# Tuning a minibinder against a putative pterin-4-alpha-carbinolamine dehydratase

The target is a putative pterin-4-alpha-carbinolamine dehydratase from Betaproteobacteria.

Target sequence: MNPLLTQKCKPLEGGQPMGPSEIEAHLRQSDGWTLKDGAIEKTYTFRNYHETMAFVNALAWIAHAEDHHPDLLVKYSSCQVRFNTHSVGGISINDFICAAKADALLG

Starting binder: ESILERIFRKEEAVVDELEVRAARNPDSPVGRVELELLAAQKKLMDAEKKIFLEGDVSGPSIEELFAARREFAEVQKRYQAEKRKAAQ

Predicted structure:
């Protein structure tokens, strides 16, 4: 079980972004997530737009609960999810907490 | 359990946890509207389940879905307005 599933995103005041080795360690535990252009991202695929939008709506409630929101690119049968943490200018543990919770919607 | 059933169940669990959290501060203007938003979401999910999980595509079920969507959208506008006021 991913231990991040029980954690809560917290405000990060003027903190430092994760360094590359820490990011890589978390990505190894985060199937399908990769670092690209300053965010971690994963594309989920579905059978149709209804399943795609159901996932999007459920993820929106996770983002509401964590007060940490992704960028989304929604297509007919896929949704690309991107997380980063603007307050630290990079990647934080909050990004990986939310990635784990997004994955858990399907697992 | 189908993928759609799982997504609905997981979403409902998040909404239930949010209701517990919001109920701790029921007298705040943001908290009161958040409770309304969560209630509207549960009505919307119930309407969606009738159509997409139970296959009930009758006229009344479709009207219930549209009414729930309209209510959610109206409450969401009020929620955002209350959040903006609280941030000032």
């Amino acid at each position: 079980m991913n231990p991040l599933l029980t954690q809560k995103c917290k405000p990060l005041e003027g903190g430092q972004p994760m360094g590359p080795s820490e990011i890589e360690a978390h990505l190894r535990q985060s199937d399908g997530w990769t670092l690209k252009d300053g965010a971690i991202e994963k594309t989920y695929t579905f059978r149709n737009y209804h399943e795609t939008m159901a996932f999007v709506n459920a993820l929106a409630w996770i983002a509401h609960a964590e007060d940490h929101h992704p960028d989304l690119l929604v297509k007919y049968s896929s949704c690309q999810v991107r997380f980063n943490t603007h307050s630290v200018g990079g990647i934080s543990i909050n990004d990986f907490i939310c990635a784990a919770k997004a994955d858990a919607l399907l697992g | 359990e189908s993928i759609l059933e799982r997504i609905f169940r997981k979403e409902e669990a998040v909404v239930d946890e949010l209701e517990v959290r919001a109920a701790r501060n029921p007298d705040s203007p943001v908290g009161r509207v958040e409770l309304e938003l969560l209630a509207a979401q549960k009505k919307l999910m119930d309407a969606e389940k009738k159509i997409f999980l139970e296959g009930d595509v009758s006229g009344p079920s479709i009207e219930e879905l549209f009414a729930a969507r309209r209510e959610f959208a109206e409450v969401q506008k009020r929620y955002q307005a209350e959040k903006r006021k609280a941030a000032q």

Every structure and binding outcome here is a computed prediction, not a measurement.

## 1. E17D

Problem: In the starting design, our initial template, E17 makes no lasting target contact. What does E17D do to predicted affinity?

Solution: Lowers it. D17 makes none either, but the binder loses hydrogen bonds to target W61 and A65 and a contact with H64, while gaining one with E51. Aspartate favors helices less than glutamate, so the effect may be indirect.

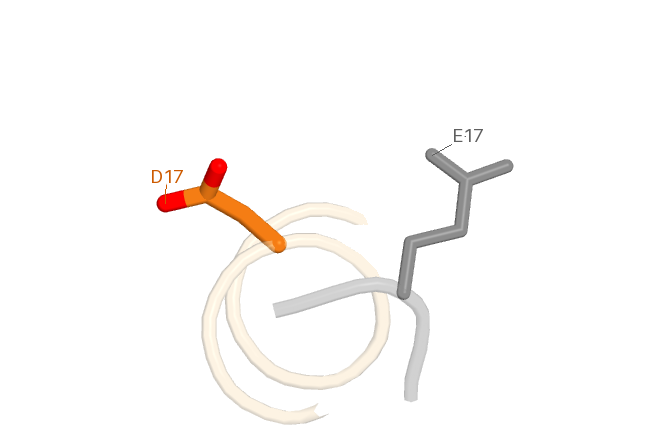
E17D with the old binder overlaid on the new pose, old side chain gray and new orange; target residues, blue in close-ups, are too distant to appear. Each close-up shows one of several predicted models, with close polar atoms joined by dashes; the text counts only contacts that most of the models share.

## 2. E11H+E34K

Problem: Binder E11 touches target A58 and W61, hydrogen-bonding to the latter; binder E34 hydrogen-bonds to target H64. Is E11H+E34K predicted to be affinity-enhancing, affinity-reducing or neutral?

Solution: Strongly affinity-reducing, with no reliable binding pose. Histidine's ring may fit poorly, or the charge reversal may be responsible.

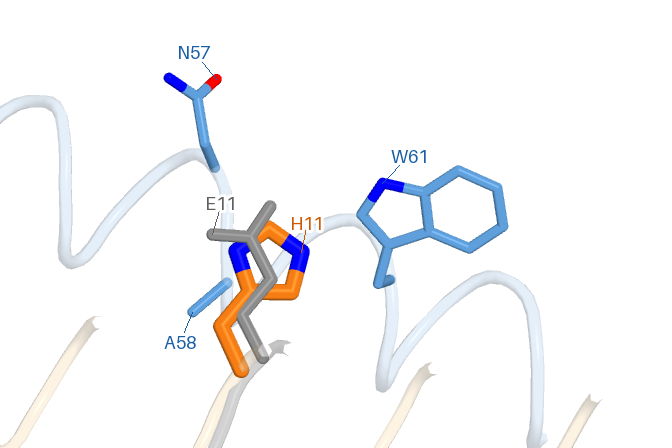
E11H beside target N57, A58 and W61.

## 3. I3L+E11M

Problem: Binder I3 only grazes target L106, while binder E11 meets target A58 and W61. Does I3L+E11M disrupt predicted association?

Solution: No, it promotes it, and this variant becomes the template. L3 reaches target F46 and L106, and M11 lies against N57, A58 and W61. Added nonpolar contact probably outweighs the lost hydrogen bond, though neither mutation can be credited alone.

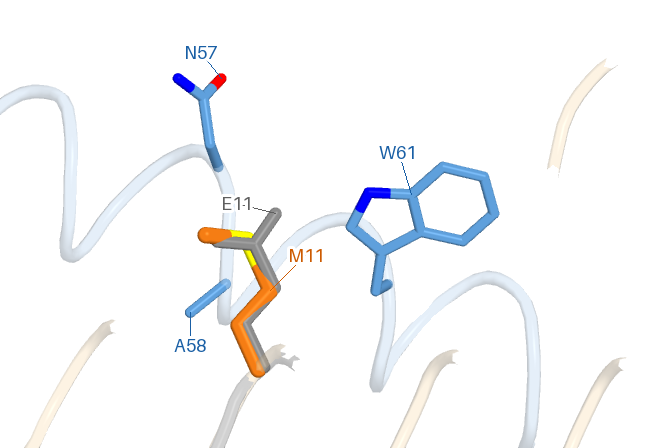
E11M with target N57, A58 and W61.

## 4. L38K+F52D

Problem: On the binder's second helix, L38 rests against target W61 and F52 against target H50. What does L38K+F52D do to predicted affinity?

Solution: Lowers it sharply, leaving no dependable pose. Both mutations put charges where nonpolar side chains met aromatic rings, and shielding charges from water is likely costly.

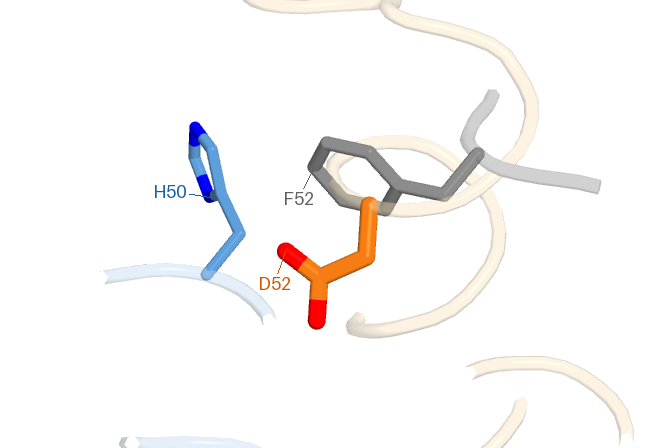
F52D next to target H50.

## 5. M11Y+V14I

Problem: Binder M11 covers target N57, A58 and W61; binder V14 touches target W61 and I62. Is the predicted effect of M11Y+V14I enhancing, reducing or neutral?

Solution: Strongly affinity-reducing, and the binder's placement becomes uncertain. Both side chains grow, so crowding around target W61 is plausible, especially from tyrosine's rigid ring.

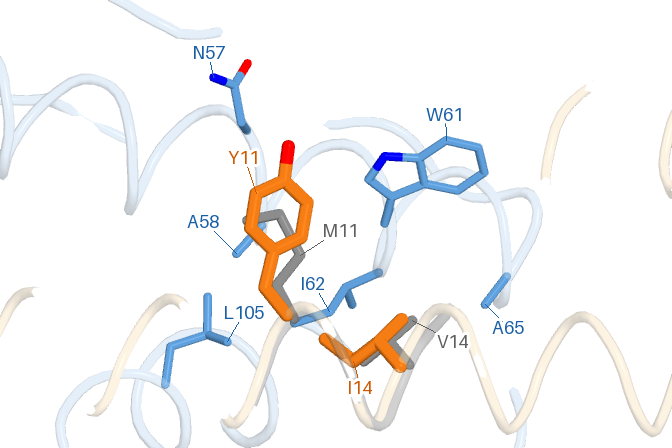
M11Y+V14I among target N57, A58, W61 and I62.

## 6. K10L+M11I+L18A+E34A

Problem: Binder K10 hydrogen-bonds to target A104's backbone and touches L105. Binder M11 and L18 both contact target W61, and binder E34 bonds to target H64. Does K10L+M11I+L18A+E34A disrupt predicted association?

Solution: Yes, severely; no convincing complex emerges. Two hydrogen-bonding groups vanish and two nonpolar side chains change shape, so the blame cannot be assigned.

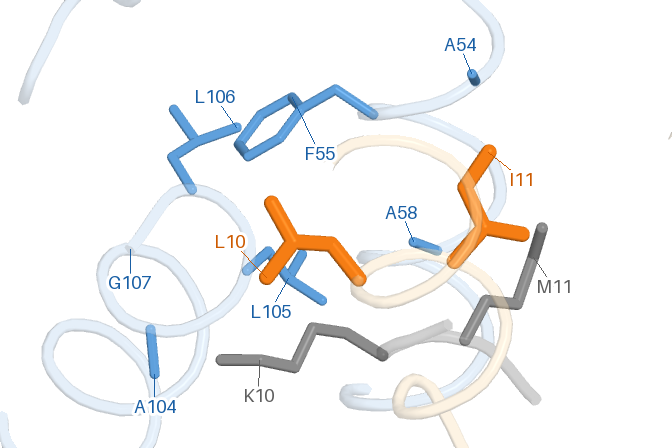
M11I and K10L overlaid on the template's pose, near target A58, A104 and L105.

## 7. M11N

Problem: Binder M11, on the first helix, spans target N57, A58 and W61. What does M11N do to predicted affinity?

Solution: Lowers it greatly. N11 keeps only the A58 contact, although binder L4 picks up target E51. Short, polar asparagine apparently cannot reach W61 as methionine and glutamate do.

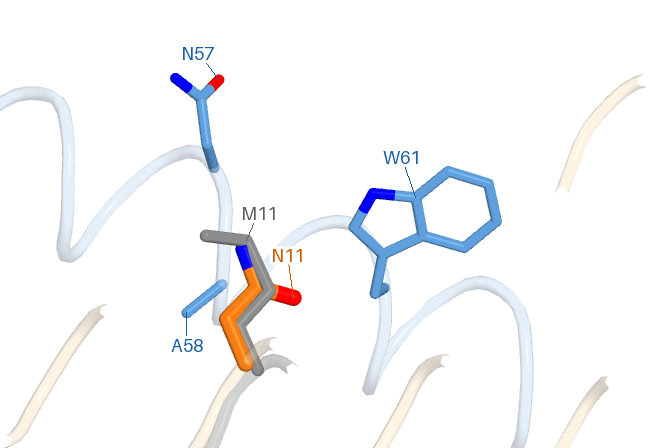
M11N alongside target N57, A58 and W61.

## 8. R6F+L18M

Problem: Binder R6 leans on target L106 and hydrogen-bonds to its backbone; binder L18 meets target W61, H64 and A65. Classify the predicted effect of R6F+L18M: enhancing, reducing or neutral?

Solution: Strongly affinity-reducing, without a trustworthy pose. Phenylalanine cannot make arginine's hydrogen bond, a plausible cause, though methionine may contribute.

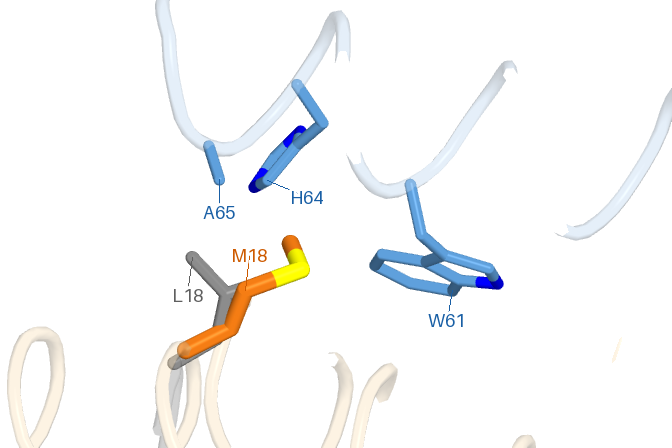
L18M overlaid on the template's pose, by target W61, H64 and A65.

## 9. K10V

Problem: Binder K10 lies along target L105 and donates a hydrogen bond to A104's backbone. Does K10V disrupt predicted association?

Solution: Yes, badly. V10 still touches L105 but loses the bond, and binder I7 lets go of target L106. Binder R6 now bonds to A104 and touches G107, and binder L4 meets target E51, without making up the loss. Lysine's reach and amino group both seem useful.

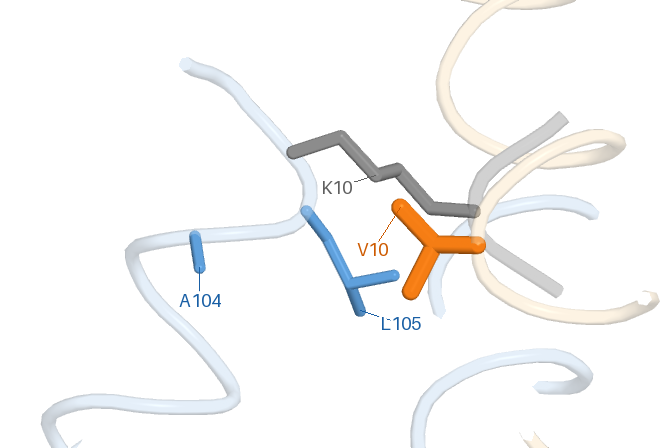
K10V with target A104 and L105.

## 10. L18I+E34L

Problem: Binder L18 sits against target W61, H64 and A65, and binder E34 hydrogen-bonds to H64. What does L18I+E34L do to predicted affinity?

Solution: Nothing meaningful, so the template stays. I18 keeps all of leucine's partners, and L34 rests against H64. Nonpolar contact may substitute for the hydrogen bond, or the mutations may offset each other.

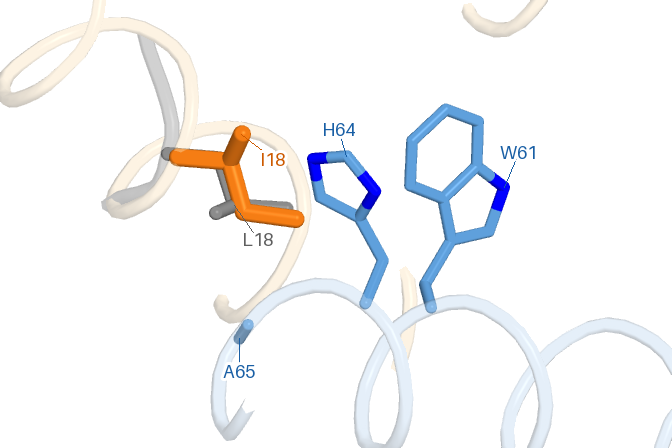
L18I against target W61, H64 and A65.

## 11. L18F+F72W

Problem: Binder L18 and third-helix F72 both touch target W61. Is L18F+F72W predicted to enhance affinity, reduce it or be neutral?

Solution: Strongly affinity-reducing; the binder finds no settled position. Larger aromatic side chains may overfill the space around W61 or disturb the binder's own core.

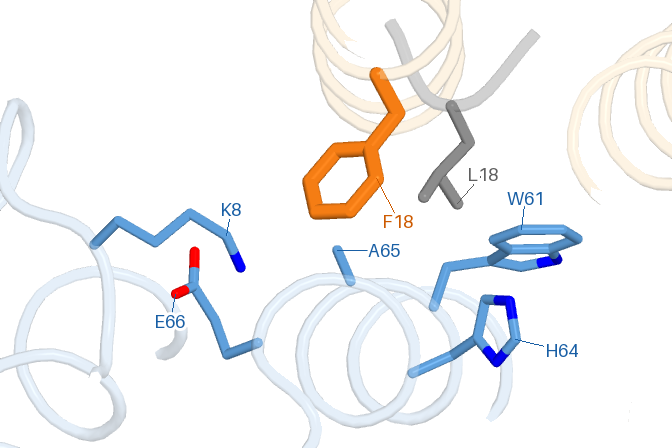
L18F near target W61, H64 and A65.

## 12. I7L+R21P+L37F+L38M

Problem: Binder I7 contacts target A54, F55 and L106. Binder R21 hydrogen-bonds to target A65's backbone, near the like-charged K8. Binder L37 and L38 adjoin target W61. Does I7L+R21P+L37F+L38M disrupt predicted association?

Solution: Yes, drastically, with no credible pose. Proline is a suspect, since it removes the hydrogen bond and strains helices, but any of the mutations could matter.

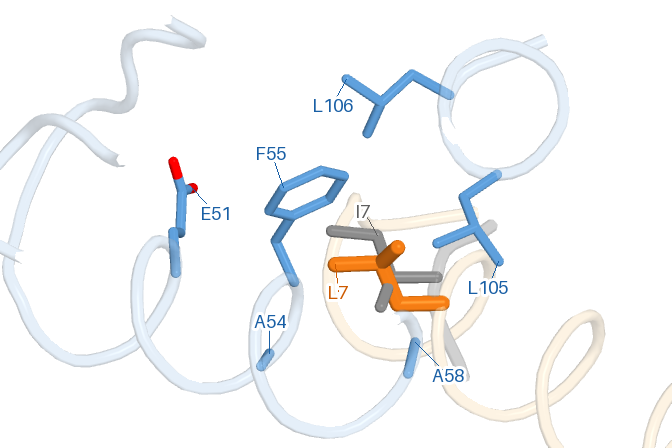
I7L amid target A54, F55 and L106.

## 13. L4P

Problem: Binder L4, early in the first helix, touches target H50. What does L4P do to predicted affinity?

Solution: Lowers it steeply, and the docking becomes unreliable. Proline may distort the turn that positions binder L3 and I7, or leucine itself may be missed.

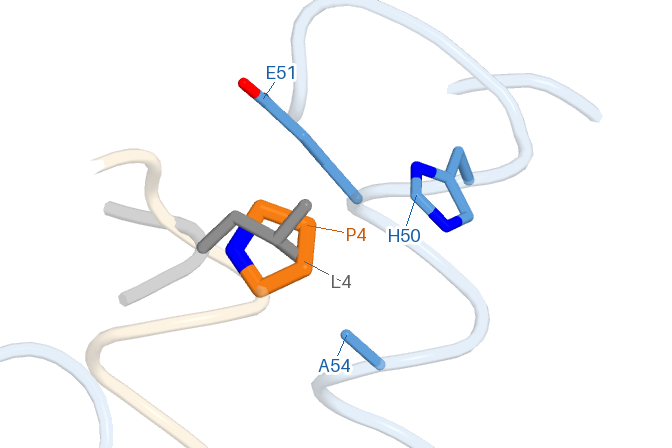
L4P by target H50, E51 and A54.

## 14. F52L

Problem: Binder F52 rests against target H50. Classify the predicted effect of F52L: enhancing, reducing or neutral?

Solution: Affinity-enhancing, and this variant becomes the template. L52 keeps the H50 contact, so an aromatic ring appears unnecessary. Smaller leucine may fit more comfortably, but the contacts alone don't explain the gain.

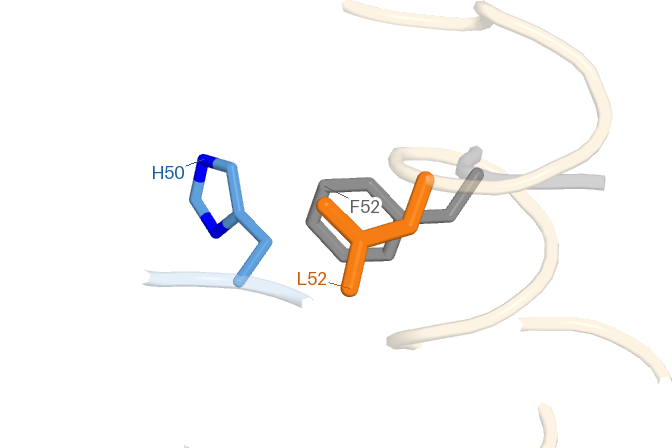
F52L beside target H50.

## 15. L3V+L37K

Problem: Binder L3 now touches target F46, E51 and L106, while binder L37 borders target W61. Does L3V+L37K disrupt predicted association?

Solution: Yes, heavily; no well-defined complex forms. Valine may be too short to reach F46, and lysine brings charge into the nonpolar surroundings of W61.

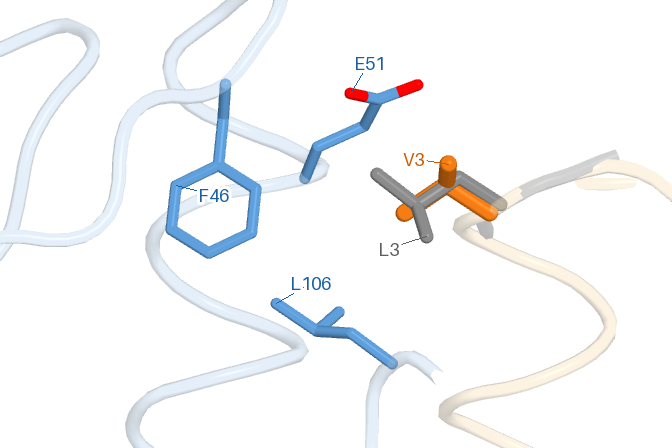
L3V facing target F46, E51 and L106.

## 16. L3M+L4I+K10R+Y79K

Problem: Binder L3 meets target F46, E51 and L106, and binder L4 brushes target H50, E51 and A54. Binder K10 bonds to target A104, and binder Y79 touches target H64. What does L3M+L4I+K10R+Y79K do to predicted affinity?

Solution: Lowers it markedly, leaving the pose in doubt. Y79K is the biggest chemical change, but the conservative mutations cannot be cleared.

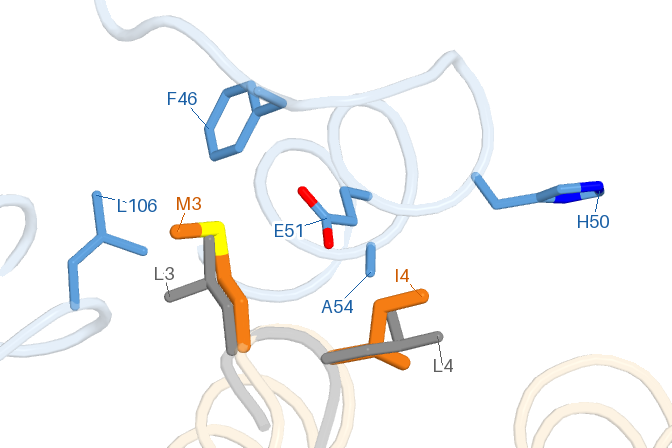
L3M and L4I near target F46, H50, E51 and L106.

## 17. R6K+V14I+S28D+E74S

Problem: Binder R6 touches and hydrogen-bonds to target L106, and binder V14 contacts target W61 and I62. The binder's loop residue S28 and third-helix E74 have no steady target partners. Is R6K+V14I+S28D+E74S predicted to be enhancing, reducing or neutral?

Solution: Affinity-enhancing, and all four mutations join the template. K6 and I14 preserve their predecessors' contacts, D28 and S74 make no lasting ones, and binder V15 loses target W61. Isoleucine may fill its space better, though no mutation is isolated. Its acceptance here points toward M11Y as the trouble in variant 5.

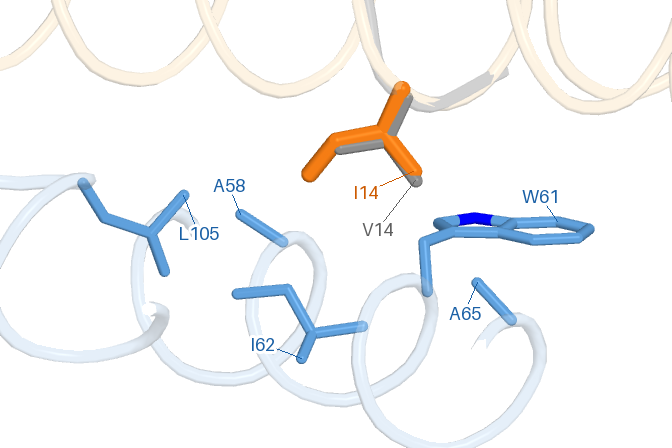
V14I with target W61 and I62.

## 18. L4K+E34D

Problem: Binder L4 lightly touches target H50, E51 and A54; binder E34 hydrogen-bonds to target H64. Does L4K+E34D disrupt predicted association?

Solution: Yes, substantially. D34 keeps the bond, but K4 has no stable target contact, binder K6 loses target L106, and binder L18 loses target H64. Binder V15 regains target W61 and binder K83 forms a salt bridge with target D67, yet these don't compensate. The first helix may have shifted.

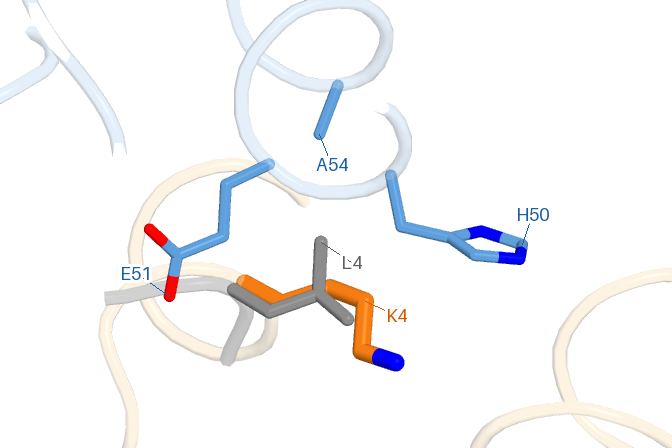
L4K near target H50, E51 and A54.

## What this target wants

The best design is variant 17, carrying I3L+R6K+E11M+V14I+S28D+F52L+E74S. Its modelled interface is confident, and it is predicted to bind far better than the starting design.

Final binder: ESLLEKIFRKMEAIVDELEVRAARNPDDPVGRVELELLAAQKKLMDAEKKILLEGDVSGPSIEELFAARREFASVQKRYQAEKRKAAQ

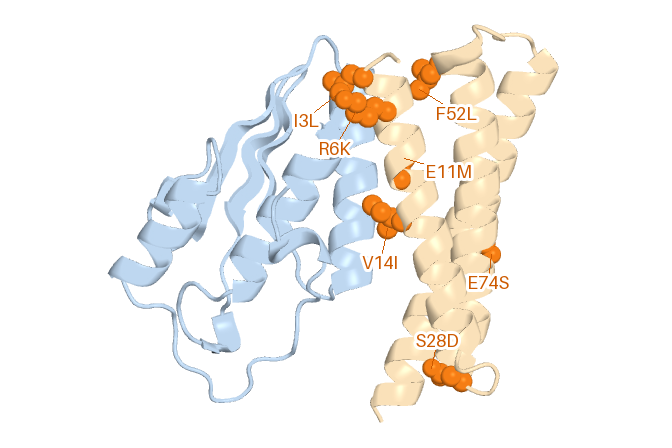
The final complex, with the target pale blue, the binder pale orange and side chains changed from the start as orange spheres.

The predictions favor a mostly nonpolar cradle for target W61, built from binder M11, I14, L18, L37, L38, Q41 and F72. Position 11 does best with long, flexible methionine, while 14 and 18 accept medium-sized aliphatic side chains. Nearby, binder E34 and Y79 meet target H64, with leucine tolerated at 34 alongside L18I.

Further along the interface, they favor binder L3 against target F46, binder I7 against target A54, F55 and L106, and leucine over phenylalanine at binder position 52, facing target H50. Long hydrogen-bond donors suit binder positions 6, 10 and 21, which reach the target backbone at L106, A104 and A65, respectively.

They disfavor short side chains at binder positions 10 and 11, proline in the first helix, and even the mild-looking E17D. Variants that add larger rings around target W61, or replace nonpolar contacts with charges, also fare poorly in the predictions, although that evidence comes from combined mutations.